# A nanobody against Halothiobacillus 7,8-dihydroneopterin aldolase

The nanobody covers a patch of helices and adjoining loops on 7,8-dihydroneopterin aldolase from Halothiobacillus sp., where charged and polar side chains lie among aromatic rings and accessible backbone groups. All structures and effects described here come from comparing computed models of the complex, and none is measured.

Target sequence: MFIDPFDCVFIEGLHCQAIIGIHPSERITPQTLRLDLWMHWPISAAARSENIADTLDYQSVSEAAIELVQTGQFLLVETLAERLAEELRQRYGIQWLRIRVTKPEAIAAAGGVGVMIERGQRPHS

Starting nanobody: QVQLVESGGGLVQPGGSLRLSCAASGFTFSDYRMGWFRQDPGKEREFVAALSWSGDFTAYADSVKGRFTISRDNAKNTLYLQMNNPKPEDTAVYYCARARRGRDITIASNFEYWGQGTQVTVSS

Predicted structure:
């Protein structure tokens, strides 16, 4: 897997309660989801200015992500991931992001199962 | 120099329609998320609508959903607000604004450049 090095703001291990899945019990019983977010951001510019207005507001991003997940009642983690990426990228003006959505308890023998997507335009090298 | 110039305000009857325009200059319009806000005298500016740089993502205040439509024409550097079925409580000065990157576009303090506003009055 090829991954270009570039600066990101990240949110790791964000836990949410969600209605997720197609089975009848899943439509009424919340499940724990873990979100991991990587969002491209010009870190050096914020560091030079020391102006909070030049930073990505990761607290606000985290709150928005939790709200969407907790109220969305998605059938598929794929749909949840797409909606989360679309909303966060455009609401906060994030050029590129990667999102991993994990069901940490879905398979007892696994540390988790889920999806990972990237959306937006990768920065030029 | 960044400039945002609103136009199209005026008197409208309840149930009618009005379209506001915002002409943008001094920056690459298609690179920026934009929004409309409104303000009653003596109150803070209230979020009305915002949209992404392409127009594919929009957000609306609950009070205007289904009645107002935000759009943009990147070729003409113009932002629009279509106001259908306006109500007397929609009477306000309407402002066009350019969003800061990395900030929630539904919050007025996260906008860095503002127009001078255009008055909309919905008669009773």
């Amino acid at each position: 897997m090829f991954i270009d090095p570039f600066d990101c703001v990240f949110i790791e291990g964000l836990h949410c309660q969600a209605i997720i899945g197609i089975h009848p019990s899943e439509r009424i019983t919340p499940q724990t989801l873990r979100l991991d977010l990587w969002m491209h951001w010009p870190i050096s510019a914020a560091a030079r200015s020391e102006n909070i207005a030049d930073t990505l507001d990761y607290q606000s991003v985290s709150e928005a992500a939790i709200e969407l997940v907790q109220t969305g009642q998605f059938l598929l983690v794929e749909t949840l991931a797409e909606r989360l990426a679309e909303e966060l990228r455009q609401r906060y003006g994030i050029q590129w992001l990667r999102i991993r959505v994990t069901k940490p308890e879905a398979i007892a023998a696994a540390g988790g199962v889920g999806v990972m997507i990237e959306r937006g335009q990768r920065p030029h090298s | 120099q960044v400039q945002l110039v609103e136009s199209g305000g005026g008197l409208v009857q309840p149930g009618g329609s009005l379209r506001l325009s915002c002409a943008a200059s001094g920056f690459t319009f298609s690179d920026y998320r934009m929004g409309w806000f409104r303000q009653d005298p003596g109150k803070e500016r209230e979020f009305v609508a915002a949209l992404s740089w392409s127009g594919d993502f929009t957000a609306y205040a609950d009070s205007v959903k289904g009645r107002f439509t935000i759009s943009r024409d990147n070729a003409k550097n113009t932002l629009y607000l279509q106001m259908n079925n306006p109500k007397p409580e929609d009477t306000a000065v309407y402002y066009c604004a350019r969003a800061r990157r990395g900030r929630d576009i539904t919050i007025a303090s996260n906008f860095e450049y503002w127009g001078q506003g255009t008055q909309v009055t919905v008669s009773s």

Numbering is sequential along each chain and follows no antibody scheme. At the start, the binder's CDR1 and CDR2 loops meet target Q90 to G93, while CDR3 reaches from target R91 and Y92 across to I52, A53, T55 and D57. Each round edits the working design, the best so far, and is compared with it.

Round 1. S52T+F57Y+A108V changes a serine hydrogen-bonded to target Q90, a phenylalanine lying against target Q90 and R91, and a CDR3 alanine without lasting contact. Predicted affinity decreases sharply, and the variant cannot be placed reliably. Threonine's branch may crowd position 52, though no edit is isolated.

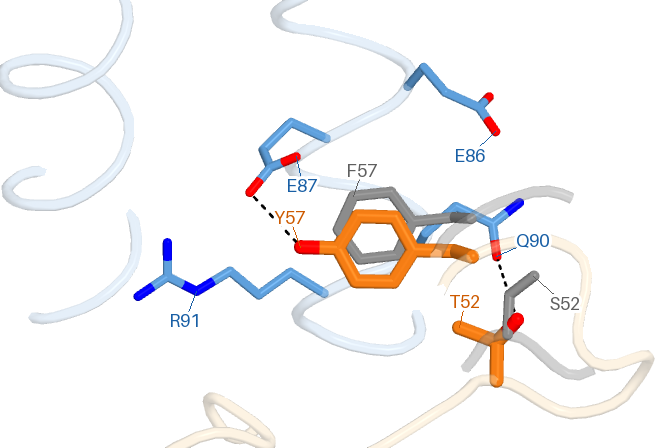
F57Y and S52T near target E86, E87, Q90 and R91, with old side chains gray, new ones orange and target residues blue. Dashes in these pictures mark polar contacts in a single prediction; the discussion ignores those that don't recur across predictions.

Round 2. R101T+D104E+I105F alters CDR3, where R101 grazes the target around W41, D104 forms a salt bridge with target R91, and I105 rests on that same arginine. The result is a predicted loss. No dependable binding geometry emerges, but the longer glutamate could misalign the salt bridge.

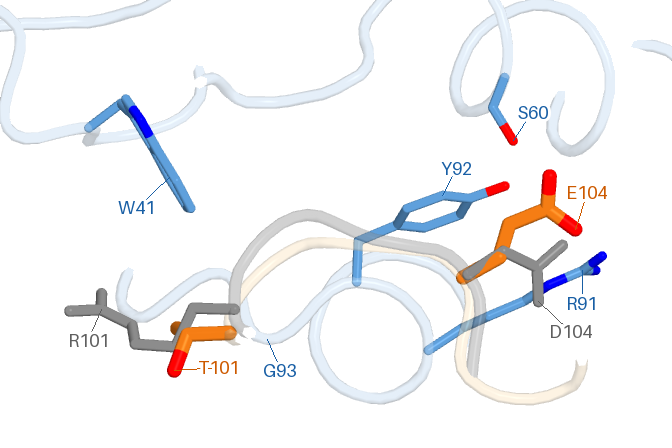
R101T and D104E overlaid on the working design's pose, near target W41, R91 and Y92.

Round 3. S52T+R101P replaces the serine bonded to target Q90 and the arginine skimming target W41, Y92 and G93. The variant is expected to be a weaker binder, and its placement is uncertain. Either branching at 52 or proline's constraint on CDR3 could be responsible.

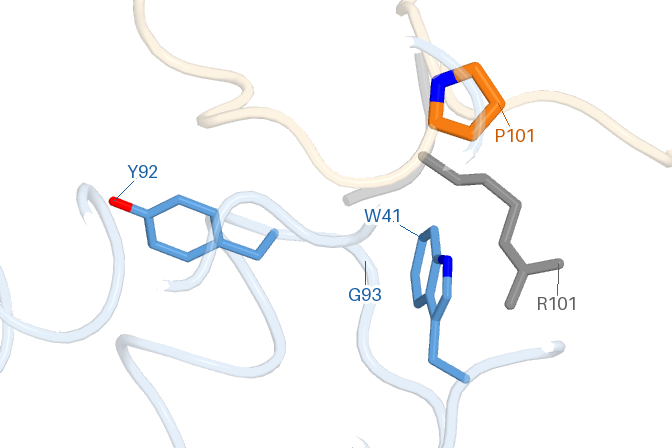
R101P beside target W41, Y92 and G93.

Round 4. S52N+D56S+E112D edits the same serine, a CDR2 aspartate that brushes target Q90, and a CDR3 glutamate with no regular partner. The combination is predicted to be deleterious. Without a trustworthy model of the complex, the loss cannot be assigned to any one edit.

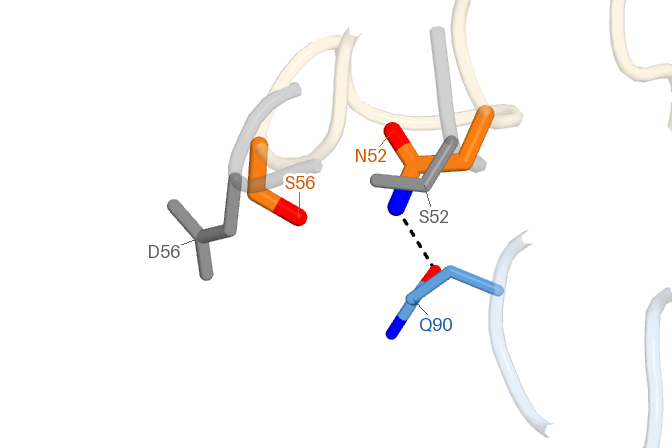
S52N and D56S beside target Q90.

Round 5. F57Y+I105W+I107T changes the CDR2 ring on target Q90 and R91, the CDR3 isoleucine on target R91, and an isoleucine without stable contact. Predicted affinity increases, and all three edits enter the working design. Y57 lies against target E86, E87 and Q90, W105 against R91, and binder R33 and W53 gain packing nearby. Tryptophan's broad ring plausibly suits arginine's flat, charged end, although its share of the gain is unknown.

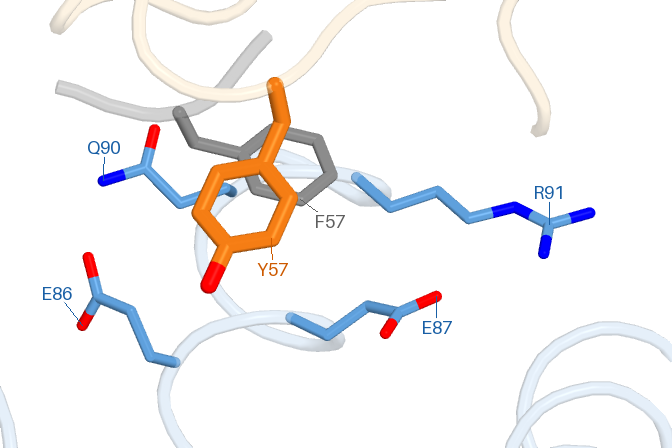
F57Y among target E86, E87, Q90 and R91.

Round 6. Y57F+R103G+W105V changes both new aromatics, on target E86 to R91, and removes an arginine that pairs with target D57 and hydrogen-bonds to target I52 and T55. A large predicted loss follows. The binder's position is unresolved, perhaps because CDR3 gives up side-chain contacts on both sides of the patch.

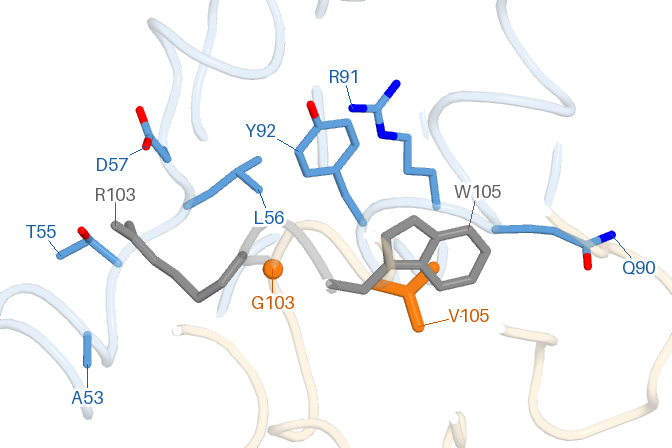
R103G and W105V near target T55, D57, Q90 and R91.

Round 7. R100K+R103I replaces the arginines that contact target A53 and target I52, T55 and D57, respectively. The variant is expected to be a much weaker binder, with no reliable placement. Isoleucine's side chain offers neither charge nor hydrogen bonds, making R103I the likelier cause.

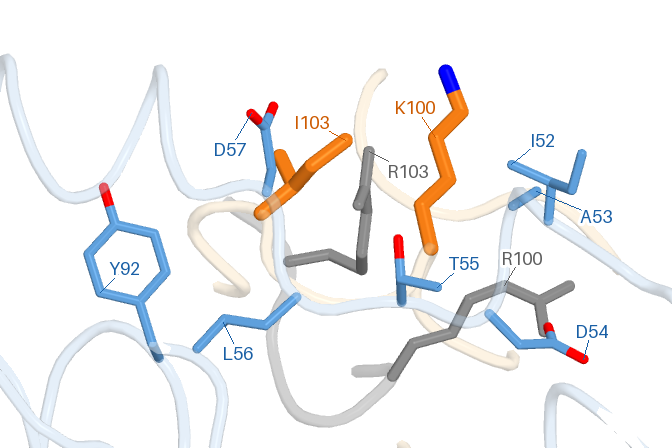
R103I and R100K near target I52, A53, T55 and D57.

Round 8. S52Q+G102M lengthens the partner of target Q90 and adds a side chain to a glycine whose backbone hydrogen-bonds to those of target D57 and Y92. Predicted affinity decreases steeply, and the complex is poorly defined. Such a close backbone approach probably leaves no room for methionine.

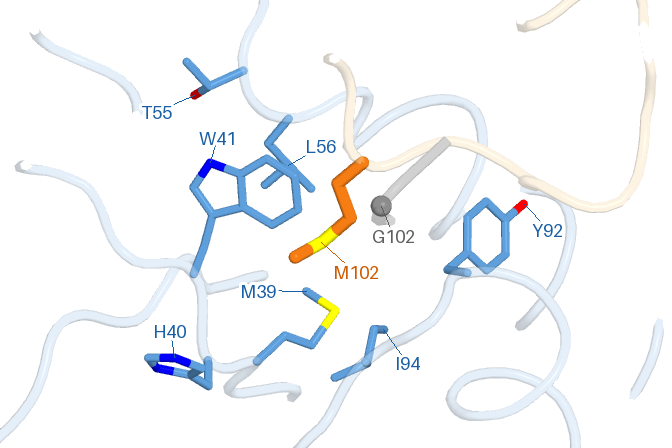
G102M among target W41, T55, L56 and Y92.

Round 9. R33H+S52F+Y57N changes the CDR1 arginine bonded to the backbone of target R91, the serine on target Q90, and the tyrosine on target E86, E87 and Q90. The set is predicted to be strongly deleterious. New contacts are uncertain, but histidine may fall short of the backbone, while phenylalanine cannot supply serine's hydrogen bond.

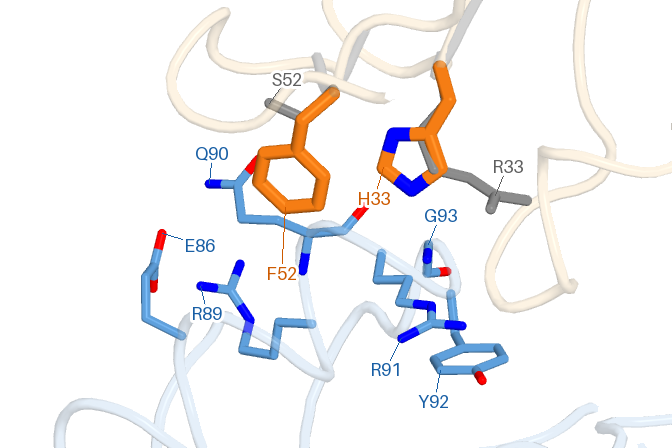
R33H and S52F overlaid on the working design's pose, near target Q90, R91 and Y92.

Round 10. G102D+W105R puts charges in place of the glycine bonded to target D57 and Y92 and the tryptophan on target R91. The predicted loss is large, and no clear pose results. Repulsion is a plausible cause, since aspartate would approach target D57 and arginine target R91; crowding at 102 may add to it.

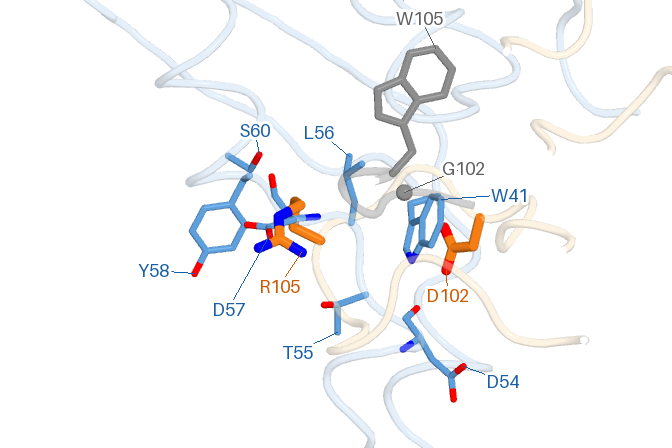
G102D and W105R overlaid on the working design's pose, near target W41, T55 and D57.

Round 11. R33K+S52I swaps the arginine lying along target R91 to G93 and the serine bonded to target Q90. A far weaker binder is expected, and its orientation is uncertain. Lysine keeps the charge but may not reproduce arginine's hydrogen-bond geometry, while isoleucine brings a branched, nonpolar group to a polar contact.

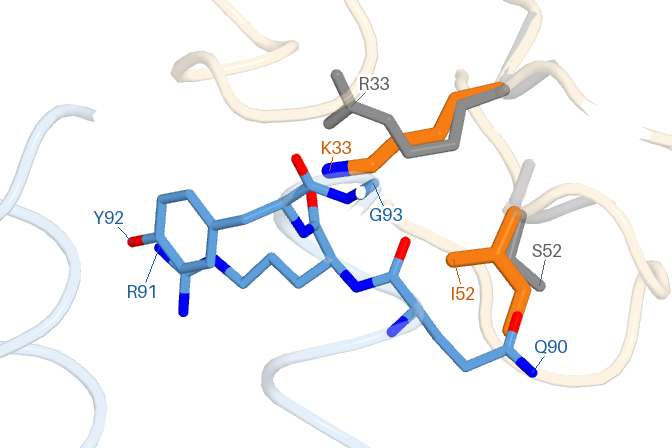
R33K and S52I overlaid on the working design's pose, near target Q90 to G93.

Round 12. S52N+W53Y changes neighboring CDR2 residues that both hydrogen-bond to target Q90, the tryptophan also covering target R89 and G93. The pair is predicted to be beneficial and is carried forward. N52 keeps the bond to target Q90, while Y53 only grazes G93. Binder R33 gains a hydrogen bond to the target's Q90 backbone and Y57 one to E87, although binder S54 loses its bond to Q90. The smaller ring may let its neighbors settle differently. S52N also appears in round 4's loss, so the accompanying edits seem to matter.

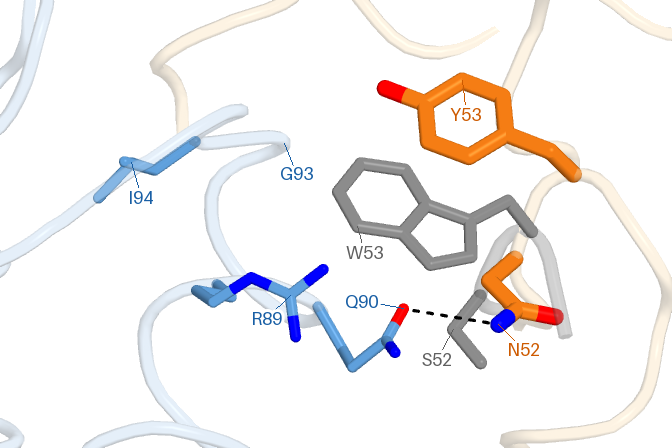
W53Y and S52N near target R89, Q90 and G93.

Round 13. A99T+N110G+F111Y edits CDR3 positions that have no persistent contact with the target. The outcome is a predicted gain, and the working design takes all three. The new residues make no lasting contact either, so contacts do not explain the result; an effect on loop shape is possible.

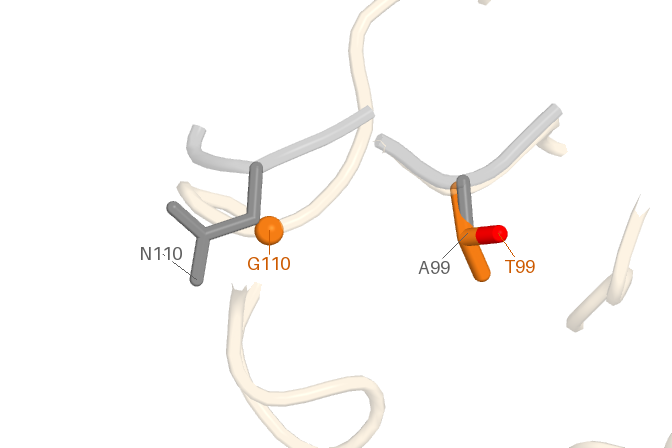
A99T and N110G, with no target residue near enough to be drawn.

Round 14. Y53R+G102P+R103I replaces the tyrosine brushing target G93, the glycine bonded to target D57 and Y92, and the arginine paired with target D57. Predicted affinity decreases greatly, leaving no credible pose. Proline lacks a backbone amide hydrogen and isoleucine lacks charge, so both probably disrupt CDR3's polar contacts.

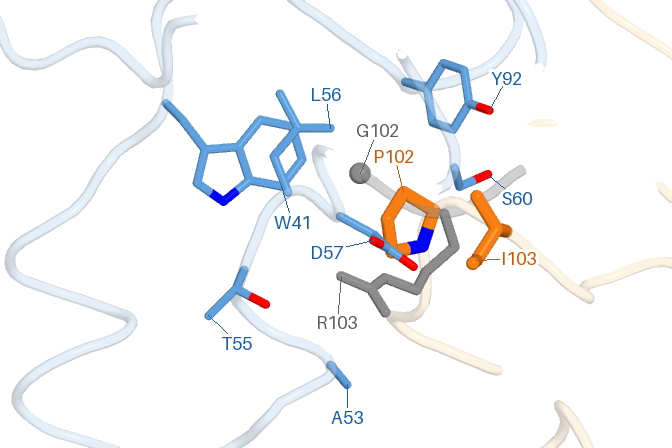
R103I and G102P near target T55, D57 and Y92.

Round 15. N52T+Y53W+W105I changes the asparagine bonded to target Q90, the tyrosine near target G93, and the tryptophan across target Q90 and R91. The edits are predicted to be strongly deleterious. T52 touches target Q90 without a hydrogen bond, and W53 rests on G93. I105 keeps the backbone bond and packing with target R91 but no longer covers Q90. A looser hold around that glutamine may explain the loss.

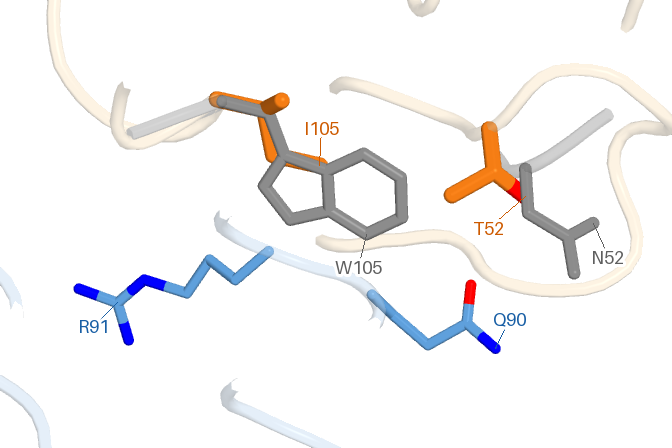
W105I and N52T beside target Q90 and R91.

Round 16. Y57M+R100H+R103H replaces the tyrosine on target E86, E87 and Q90, the arginine on target A53, and the arginine bonded to target I52, T55 and D57. The variant is expected to be a much weaker binder. The nanobody shifts: M57 moves to target G93 and Q95, H100 has no stable partner, and H103 only skims the surface around target D57. Histidine, shorter and mostly uncharged, probably cannot sustain arginine's interactions.

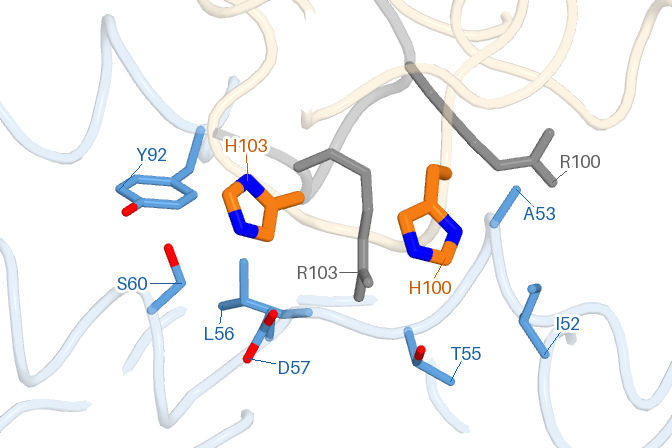
R103H and R100H near target I52, A53, T55 and D57.

Round 17. G102Y+W105Q exchanges the glycine held against target D57 and Y92 and the tryptophan covering target Q90 and R91. This brings a large predicted loss and no well-defined complex. Tyrosine likely overfills the space at 102, and glutamine lacks tryptophan's broad packing face.

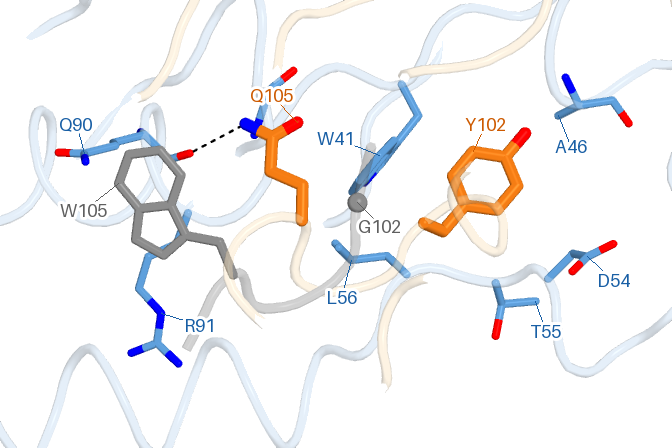
G102Y and W105Q near target W41, T55, Q90 and R91.

The best design overall is the working design from round 13, carrying S52N+W53Y+F57Y+A99T+I105W+I107T+N110G+F111Y. It is expected to be a much stronger binder than the start, and its interface is modelled with confidence.

Final nanobody: QVQLVESGGGLVQPGGSLRLSCAASGFTFSDYRMGWFRQDPGKEREFVAALNYSGDYTAYADSVKGRFTISRDNAKNTLYLQMNNPKPEDTAVYYCARTRRGRDWTTASGYEYWGQGTQVTVSS

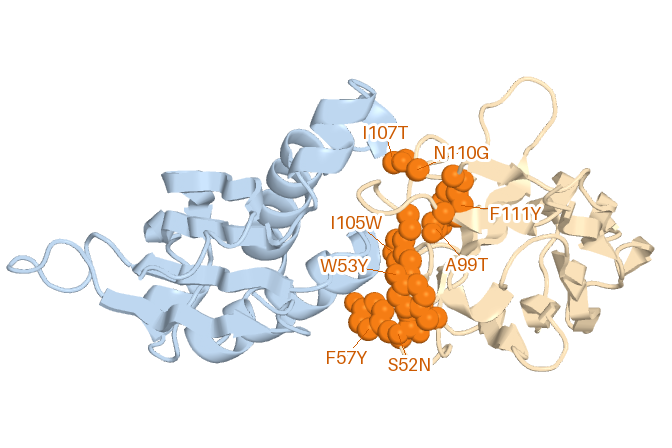
The final complex, with the target pale blue, the binder pale orange and side chains that differ from the start as orange spheres.

The predictions favor a binder that grips both target Q90 to G93 and target I52 to D57, though edits always come in groups, so single-position preferences are inferences. In CDR3, they favor glycine at 102 for close backbone pairing, arginine at 103 for target D57 and the nearby backbone, and tryptophan at 105 over target Q90 and R91. Binder D104 and T106 add polar contacts to target R91, while R100 and R101 rest on target A53 and W41. In the other loops, they favor arginine at 33 to reach the target backbone, a small hydrogen-bonding residue at 52 for target Q90 (best as asparagine alongside Y53), and tyrosine at 57 for target E86 and E87. They disfavor replacing G102, shortening R33 or R103, giving up the large ring at 105, and placing branched residues such as threonine, or bulky ones, at 52.